The target is a hypervirulence associated protein TUDOR domain-containing protein from Microvirga.

Target sequence: MAHKFQVGQTVLPAHPRRANPDTYVIVQALPETSHGSQYRIRALSSATECVVGETQIKKVPAEPDHPVKVSRH

Starting minibinder sequence: NLSKWEREQLDRLERILERALKMAKSKKKRRKIRDLIREFRYFRRVFRRKVRERARSGGSPSASRKQRRLIRLFARNMRRRLMRVLSQ

Predicted complex (target, then binder):
Amino acid sequence: MAHKFQVGQTVLPAHPRRANPDTYVIVQALPETSHGSQYRIRALSSATECVVGETQIKKVPAEPDHPVKVSRH
Amino acid sequence: NLSKWEREQLDRLERILERALKMAKSKKKRRKIRDLIREFRYFRRVFRRKVRERARSGGSPSASRKQRRLIRLFARNMRRRLMRVLSQ
């Protein structure tokens, strides 16, 4: 697919306006426009849905927490 | 609190991801699997919070169904991405 993100994927705002941005899940990939791919997203903290462009969202950060800590229970 | 089904789904996915990380030999594969584990932990943390909010509001069948659908979609997507990493 031409879309960078998939339905069911967890995403964050790329340019948060607040210090504690909501987490979202992609509920629908929308047809591409002249400005690129668009997505309907839903906040996990509420049922609020909105439509955003691909450049307005990003993946959850993949940065490791701490090098000495191994995944435990 | 999570239902037994919800807990089982999340625990199983965690074990699959951690087992895959231990089996991966290349640094590129290990990095990709760590990304998946971090996304999984982020989703689980937020999902548990949302389940608590649903319980406080008096859970409805519709709200419960939507929550289960989110887990199914998330887990399916995560497994597909893991399988791609492992087979490539």
């Amino acid at each position: 697919m031409a879309h960078k993100f998939q339905v069911g994927q967890t995403v964050l705002p790329a340019h948060p306006r607040r210090a504690n941005p909501d987490t979202y899940v992609i509920v629908q990939a929308l047809p591409e426009t002249s400005h690129g791919s668009q997505y309907r997203i839903r906040a996990l903290s509420s049922a609020t849905e909105c439509v955003v462009g691909e450049t307005q969202i990003k993946k959850v950060p993949a940065e490791p927490d701490h090098p000495v800590k191994v995944s435990r229970h | 609190n999570l239902s037994k089904w919800e807990r089982e789904q999340l625990d199983r996915l965690e074990r699959i991801l951690e087992r895959a990380l231990k089996m991966a030999k290349s640094k590129k594969k290990r990095r990709k699997i760590r990304d998946l584990i971090r996304e999984f932990r982020y989703f689980r943390r937020v999902f548990r919070r949302k389940v608590r909010e649903r319980a406080r509001s008096g859970g409805s069948p519709s709200a419960s169904r939507k929550q289960r659908r989110l887990i199914r979609l998330f887990a399916r997507n995560m497994r597909r991405r893991l399988m791609r990493v492992l087979s490539q």

All structures and binding effects described here were predicted by computation, and none were measured.

## Trial 1: F43H + L70M

Carrying F43H + L70M, the binder was predicted to bind far worse than the starting design, which remained the template. The binder's F43, in helix 2, had rested against target V25 and L44, while L70, in helix 3, also met V25. The variant could not be placed reliably on the target. A polar histidine may suit this hydrophobic patch poorly, but the two replacements were not tested separately.

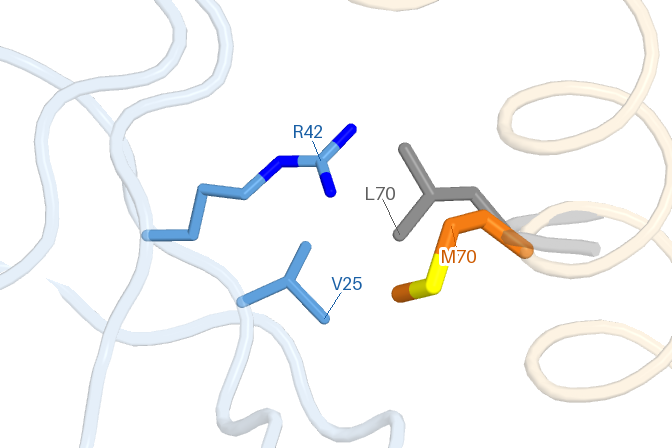
L70M near target V25 and R42, with the variant laid onto the earlier pose, the old side chain gray, the new one orange and target residues blue. The close-ups each come from a single predicted structure, whose polar contacts are dashed; the text goes by what most predictions agree on, which may be fewer bonds.

## Trial 2: R38A + K50G

The binder with R38A + K50G was a far stronger predicted hit and became the new template. Both replacements removed long, positive side chains from helix 2. R38 had touched target A62, whereas alanine sat against E63. K50 had leaned on target L44, whereas glycine only grazed L44 and S45.

Elsewhere, binder R41 gained a salt bridge to target E63, and binder K66 and Q67 gained backbone-mediated hydrogen bonds to target R42 and A43, respectively. Trimming the side chains may have let the helices settle better, though neither replacement can be credited alone.

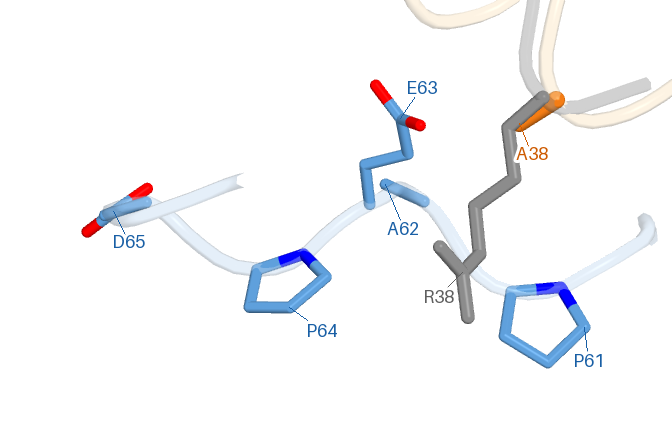
R38A beside the target stretch from P61 to D65.

## Trial 3: F43M + R44S

F43M + R44S made the binder worse in the predictions, so the template was kept. Methionine retained the phenylalanine's contact with target L44 but touched T10 instead of V25. Binder R44 had only brushed target H73, and serine found no lasting partner.

The pose shifted. New contacts included a salt bridge from binder D35 to target K59, but binder R41 lost its bridge to E63, and binder V46 left T23 and L44. A flexible methionine may seat helix 2 less well than a phenyl ring, although R44S could also have contributed.

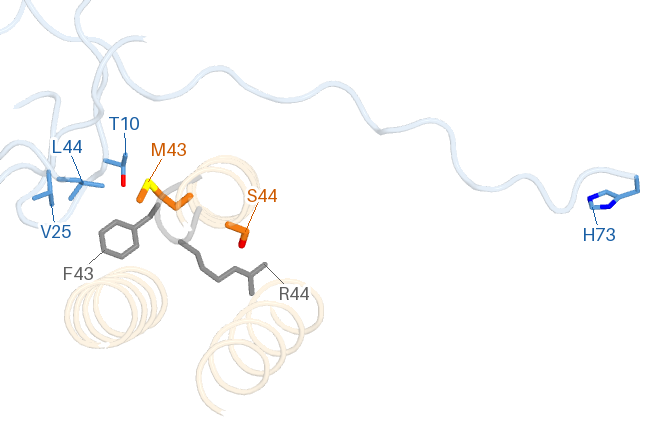
F43M + R44S with target T10, V25, L44 and H73.

## Trial 4: L70P

With L70P, the binder was predicted to bind the target far less readily, and the replacement was dropped. Leucine had touched both V25 and R42 on the target's strands, while proline reached only R42. Binder K66 also stopped resting against R42, and the salt bridge from binder R41 to target E63 disappeared. Proline lacks the backbone NH that a helix uses for hydrogen bonding, so it probably disturbed helix 3 as well as leaving V25 less covered.

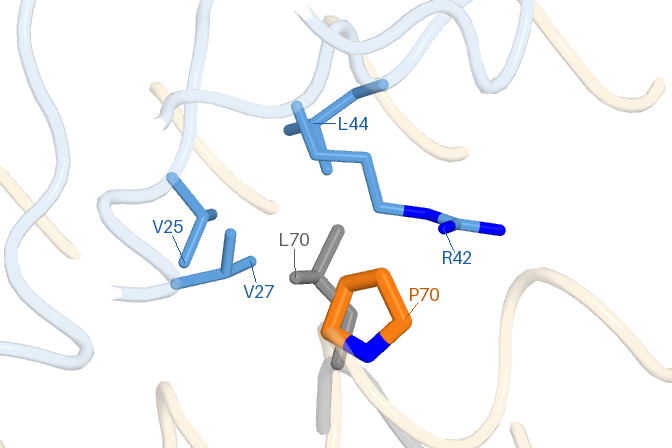
L70P with target V25, V27, R42 and L44.

## Trial 5: E18K

Against the target, the E18K form was predicted to perform on a par with the template and was not adopted. Position 18 lies in binder helix 1, and neither glutamate nor lysine made a persistent target contact. With no steady partner to attract or repel, the reversed charge apparently mattered little.

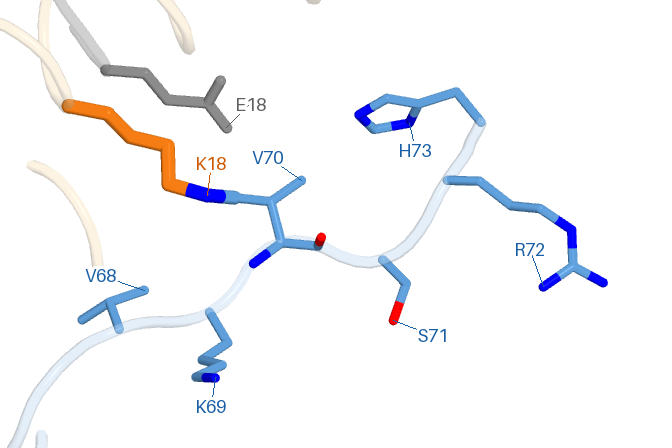
E18K and the target segment from V68 to H73.

## Trial 6: E18V + E53V

In the E18V + E53V variant, the predicted hold on the target was essentially unchanged, and the template stayed. Unlike the glutamate, V18 touched target V70, near the end of the target chain. In helix 2, binder E53 had skimmed target S45, while valine had no regular contact. Adding a hydrophobic contact at the periphery brought no net benefit in this pair.

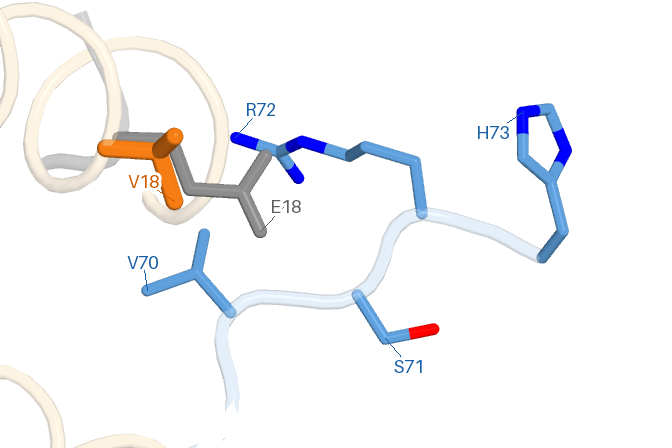
E18V with target V70, S71, R72 and H73.

## Trial 7: L70K

Carrying L70K, the binder was severely impaired in predicted binding, and the leucine was retained. L70 had lain against target V25 and R42, but the lysine variant had no trustworthy bound arrangement. A likely explanation is that lysine brought a positive charge to a hydrophobic spot, right beside a target arginine that would repel it.

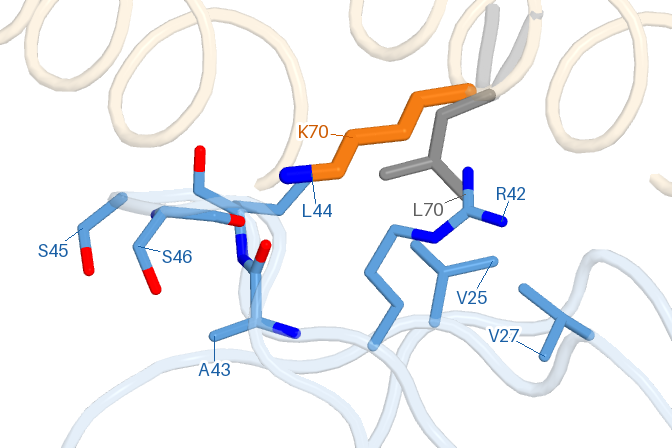
L70K laid onto the earlier pose, with target V25, V27 and R42 through S46.

## Trial 8: F43W

The binder with F43W was a far weaker predicted hit than the template and was set aside. Phenylalanine had fitted against target V25 and L44, whereas with tryptophan no convincing complex emerged. Tryptophan is also aromatic and largely hydrophobic, so its extra bulk is the likely problem. Together with the histidine and methionine variants, this suggested a site that is particular about shape as well as chemistry.

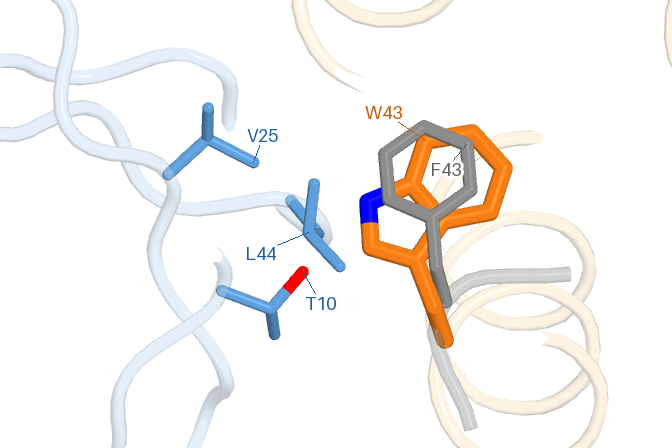
F43W with target T10, V25 and L44.

## Trial 9: R54Q

R54Q made the binder bind worse in the predictions, so it was not kept. The helix 2 arginine had only lightly touched the target loop at L44 and S45, and the shorter, neutral glutamine had no steady contact there. Binder Q67 also lost its hydrogen bond to the backbone of target A43. The arginine may have helped position the binder around this loop, since its slight direct contact hardly explains the decline.

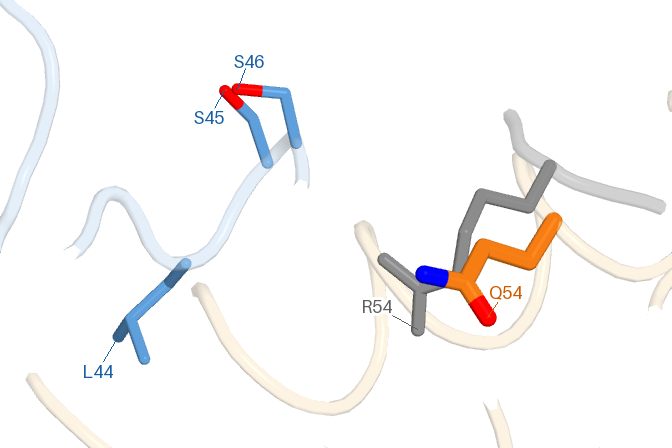
R54Q near target L44, S45 and S46.

## Trial 10: A38E + K66R

With A38E + K66R, the binder was expected to bind less readily, and the template stood. Glutamate kept the alanine's contact with target E63 but put two negative charges close together, and binder R41 lost its salt bridge to E63.

In helix 3, R66 preserved the lysine's backbone hydrogen bond with target R42, along with the proximity of their positive charges. It also added a hydrogen bond to the backbone of target A47 and a salt bridge to E49. Repulsion at position 38 may have outweighed those additions, but the pair leaves this unsettled.

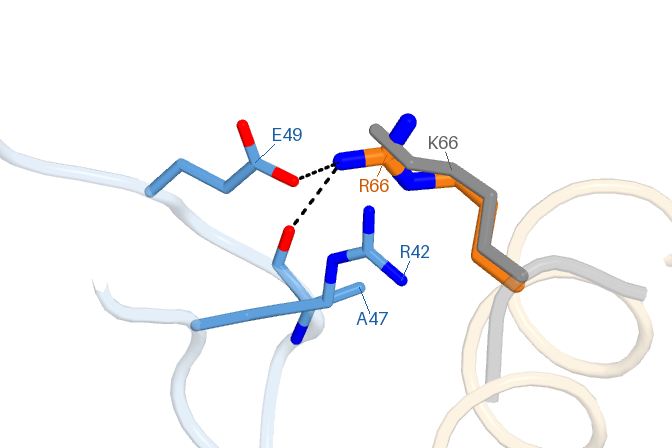
K66R with target R42, A47 and E49.

## Trial 11: R69E + F74H

The R69E + F74H form was predicted to perform better against the target and became the template. Both positions are in helix 3. R69 had lacked a steady partner, whereas glutamate formed a salt bridge with target R42. F74 had merely brushed target G8 and T10, whereas histidine hydrogen-bonded to the backbone of G8.

Binder N77 and R81 lost their contacts with target Q6. Each replacement supplied a polar group suited to its target neighbor, so either or both could account for the gain.

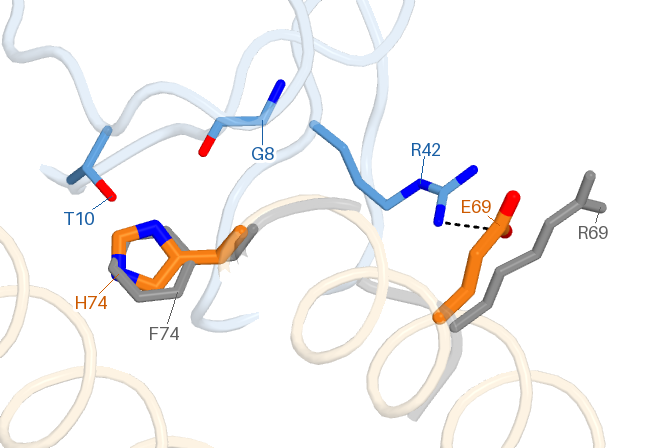
R69E + F74H with target G8, T10 and R42.

## Trial 12: Y42F + V46Q

In the Y42F + V46Q variant, the computed hold on the target was about the same, and neither replacement was carried forward. On helix 2, F42 touched target L12, T23 and V60 just as tyrosine had, and Q46 kept the valine's contacts with T23 and L44. Binder L73 picked up target V7. The tyrosine hydroxyl seemed dispensable, and position 46 appeared to have room for a longer, polar side chain.

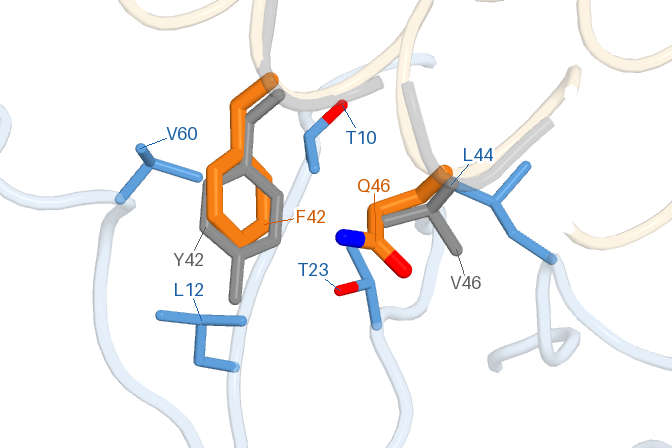
Y42F + V46Q with target T10, L12, T23, L44 and V60.

## Trial 13: A38R + L70F

Carrying A38R + L70F, the binder was greatly impaired in predicted binding, leaving the template in place. A38 had made only glancing contacts with target V60, P61 and E63, while the restored arginine touched A62 and hydrogen-bonded to its backbone. F70 kept the leucine's contacts with target V25, R42 and L44 and added A43 and A47.

However, binder K66 lost its backbone hydrogen bond with target R42, and binder Q67 lost its bonds to the backbone of A43 and L44. The larger ring may have wedged helix 3 out of position, though the arginine could share responsibility.

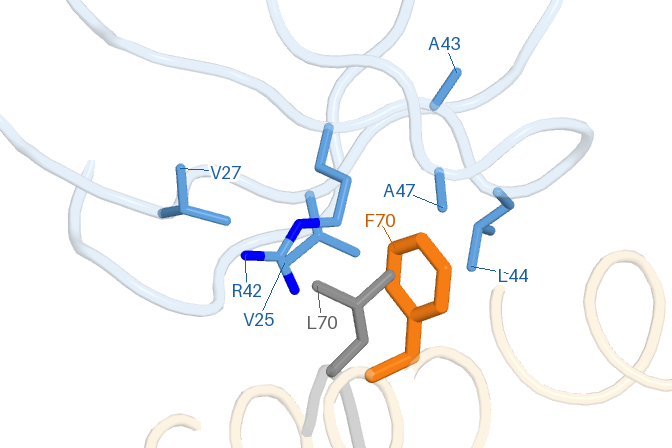
L70F with target V25, V27, R42, A43, L44 and A47.

## Trial 14: E39N + L73H

The binder with E39N + L73H was a much weaker predicted hit and was discarded. In helix 2, E39 had lain against target T10 and hydrogen-bonded to its backbone. In helix 3, L73 had touched target V27. The variant had no dependable pose to compare. Asparagine may be too short to reach the T10 backbone, and histidine too polar for V27, but their effects could not be separated.

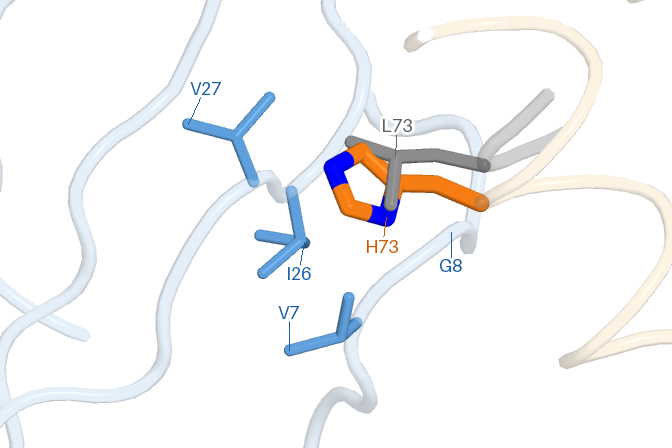
L73H with target V7, G8, I26 and V27.

## Trial 15: D35T

D35T made no appreciable difference to predicted binding, so the template was unchanged. The helix 2 aspartate had only skirted target A62 and E63, and threonine made no sustained contact. Removing a negative charge near E63 might seem helpful, but this position was apparently too loosely engaged for it to matter.

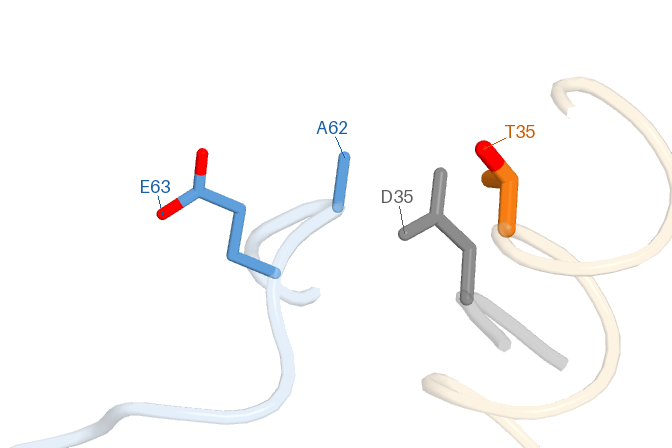
D35T near target A62 and E63.

## Trial 16: E53M + E69S

With E53M + E69S, the binder was predicted to bind much as before, and the pair was not adopted. Methionine gave up the faint contact that binder E53 had with target S45. At binder position 69, serine exchanged the salt bridge to target R42 for a hydrogen bond with the same residue. This suggested that a negative charge was not essential there.

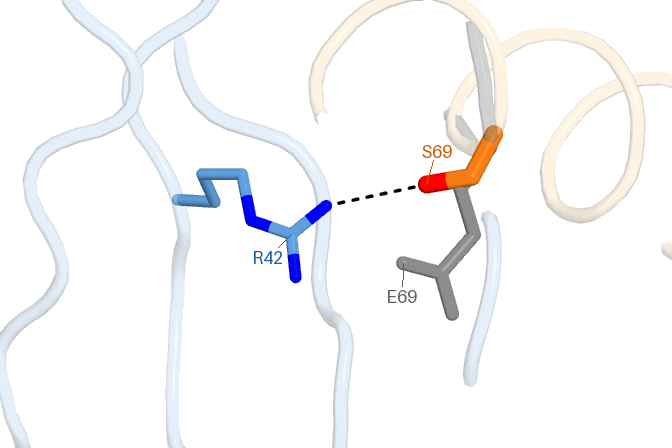
E69S beside target R42.

## Trial 17: Y42L

The Y42L form performed better than the template in the predictions and took its place. Leucine touched the same target residues as tyrosine: L12, T23 and V60. Binder E39 gained a contact with V60, while binder E69 lost its salt bridge to target R42.

Since phenylalanine had brought no gain when paired with V46Q, the benefit may have come from replacing the flat ring with a smaller, branched side chain that nestles better into this mostly hydrophobic patch. The contacts alone do not settle it.

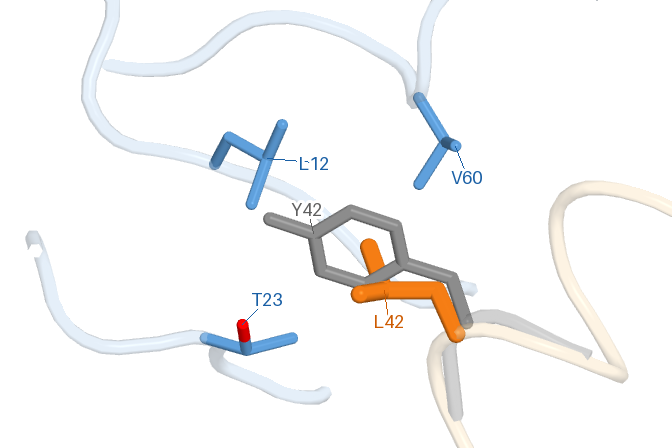
Y42L with target L12, T23 and V60.

## Trial 18: L70M + R84K

In the L70M + R84K variant, the predicted hold on the target was little changed, and the template was retained. Methionine preserved the leucine's contacts with target V25, R42 and L44. Further along helix 3, R84 had grazed target Q6, and lysine had no consistent partner.

Binder R54 gained hydrogen bonds to the backbone of target L44 and S45, and binder E69 regained its bridge to R42. Meanwhile, binder F43 left target V25, and binder F47 left L44. The tolerance for methionine makes F43H the likelier cause of the first trial's result, though the templates differed.

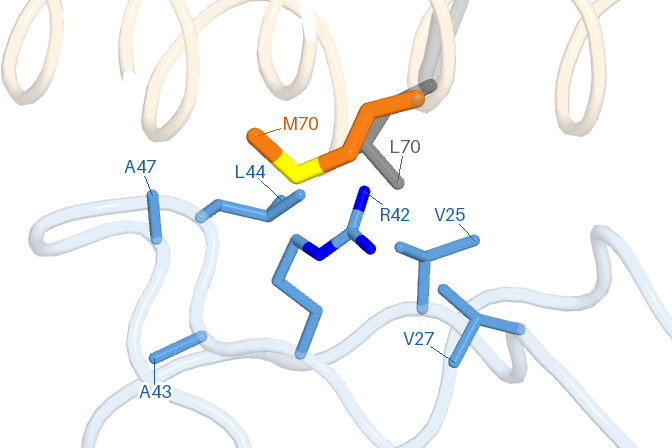
L70M with target V25, V27, R42, A43, L44 and A47.

## Trial 19: A38W + Q67F

Carrying A38W + Q67F, the binder was roughly unchanged in predicted binding, and neither replacement was kept. W38 maintained the alanine's contact with target E63 and added a hydrogen bond to the backbone of P61. F67 gave up the glutamine's hydrogen bonds to the backbone of target A43, L44 and S46, lying instead against S45, S46 and A47.

Binder E69 bridged to target R42 again, but binder L42 lost target L12 and binder F47 lost L44. Gains and losses may have canceled, and bulk alone was evidently not prohibitive at position 38.

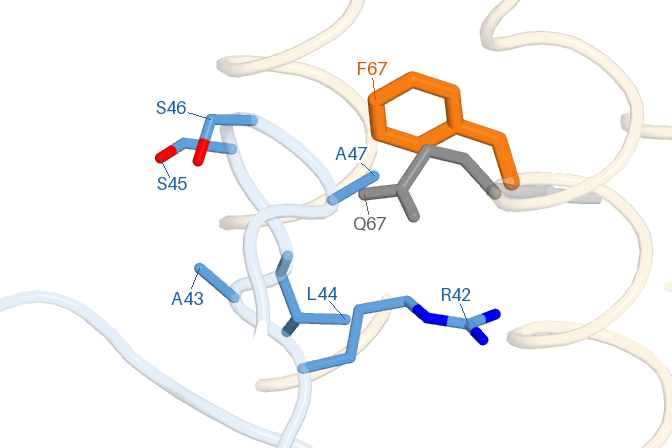
Q67F with the target stretch from R42 to A47.

## What the target wants from a binder

The best design came from trial 17 and carried R38A + Y42L + K50G + R69E + F74H. It was predicted to bind far better than the starting design, with a confidently modelled interface.

Final sequence: NLSKWEREQLDRLERILERALKMAKSKKKRRKIRDLIAEFRLFRRVFRRGVRERARSGGSPSASRKQRELIRLHARNMRRRLMRVLSQ

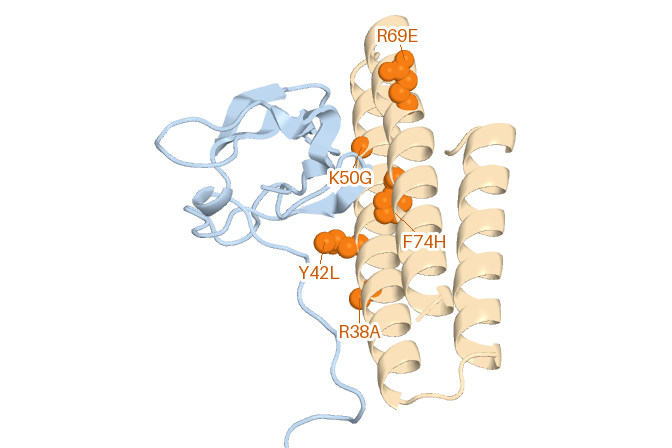
The whole final complex, with the target pale blue, the binder pale orange and side chains that differ from the start shown as orange spheres.

The predictions favor well-fitted hydrophobic side chains on binder helices 2 and 3. Target V25 and L44 were covered by binder F43 and L70, with V46 and F47 also meeting L44 and L73 meeting V27. Position 43 did best with phenylalanine, and position 70 with leucine or methionine. At binder position 42, leucine was favored over tyrosine against target L12, T23 and V60.

Around this center, the predictions favor polar groups that reach the target's backbone: binder E39 to T10, H74 to G8, N77 to V7, and Q67 to A43, L44 and S46, although Q67 could be exchanged in one pair. Binder K66 shared a backbone hydrogen bond with target R42, and binder R31 bonded to the E63 backbone and formed a salt bridge with D65. The binder's A38 with G50, and E69 with H74, were favored as pairs, and R54 was worth keeping despite its slight contact.

The predictions argue against tryptophan at binder position 43 and proline or lysine at 70. Evidence from paired replacements also cautions against histidine or methionine at 43, phenylalanine at 70, a charge at 38, and changing E39 and L73 together. Extra contacts did not reliably improve predicted binding, particularly when they came at the cost of existing ones around target R42, A43 and L44.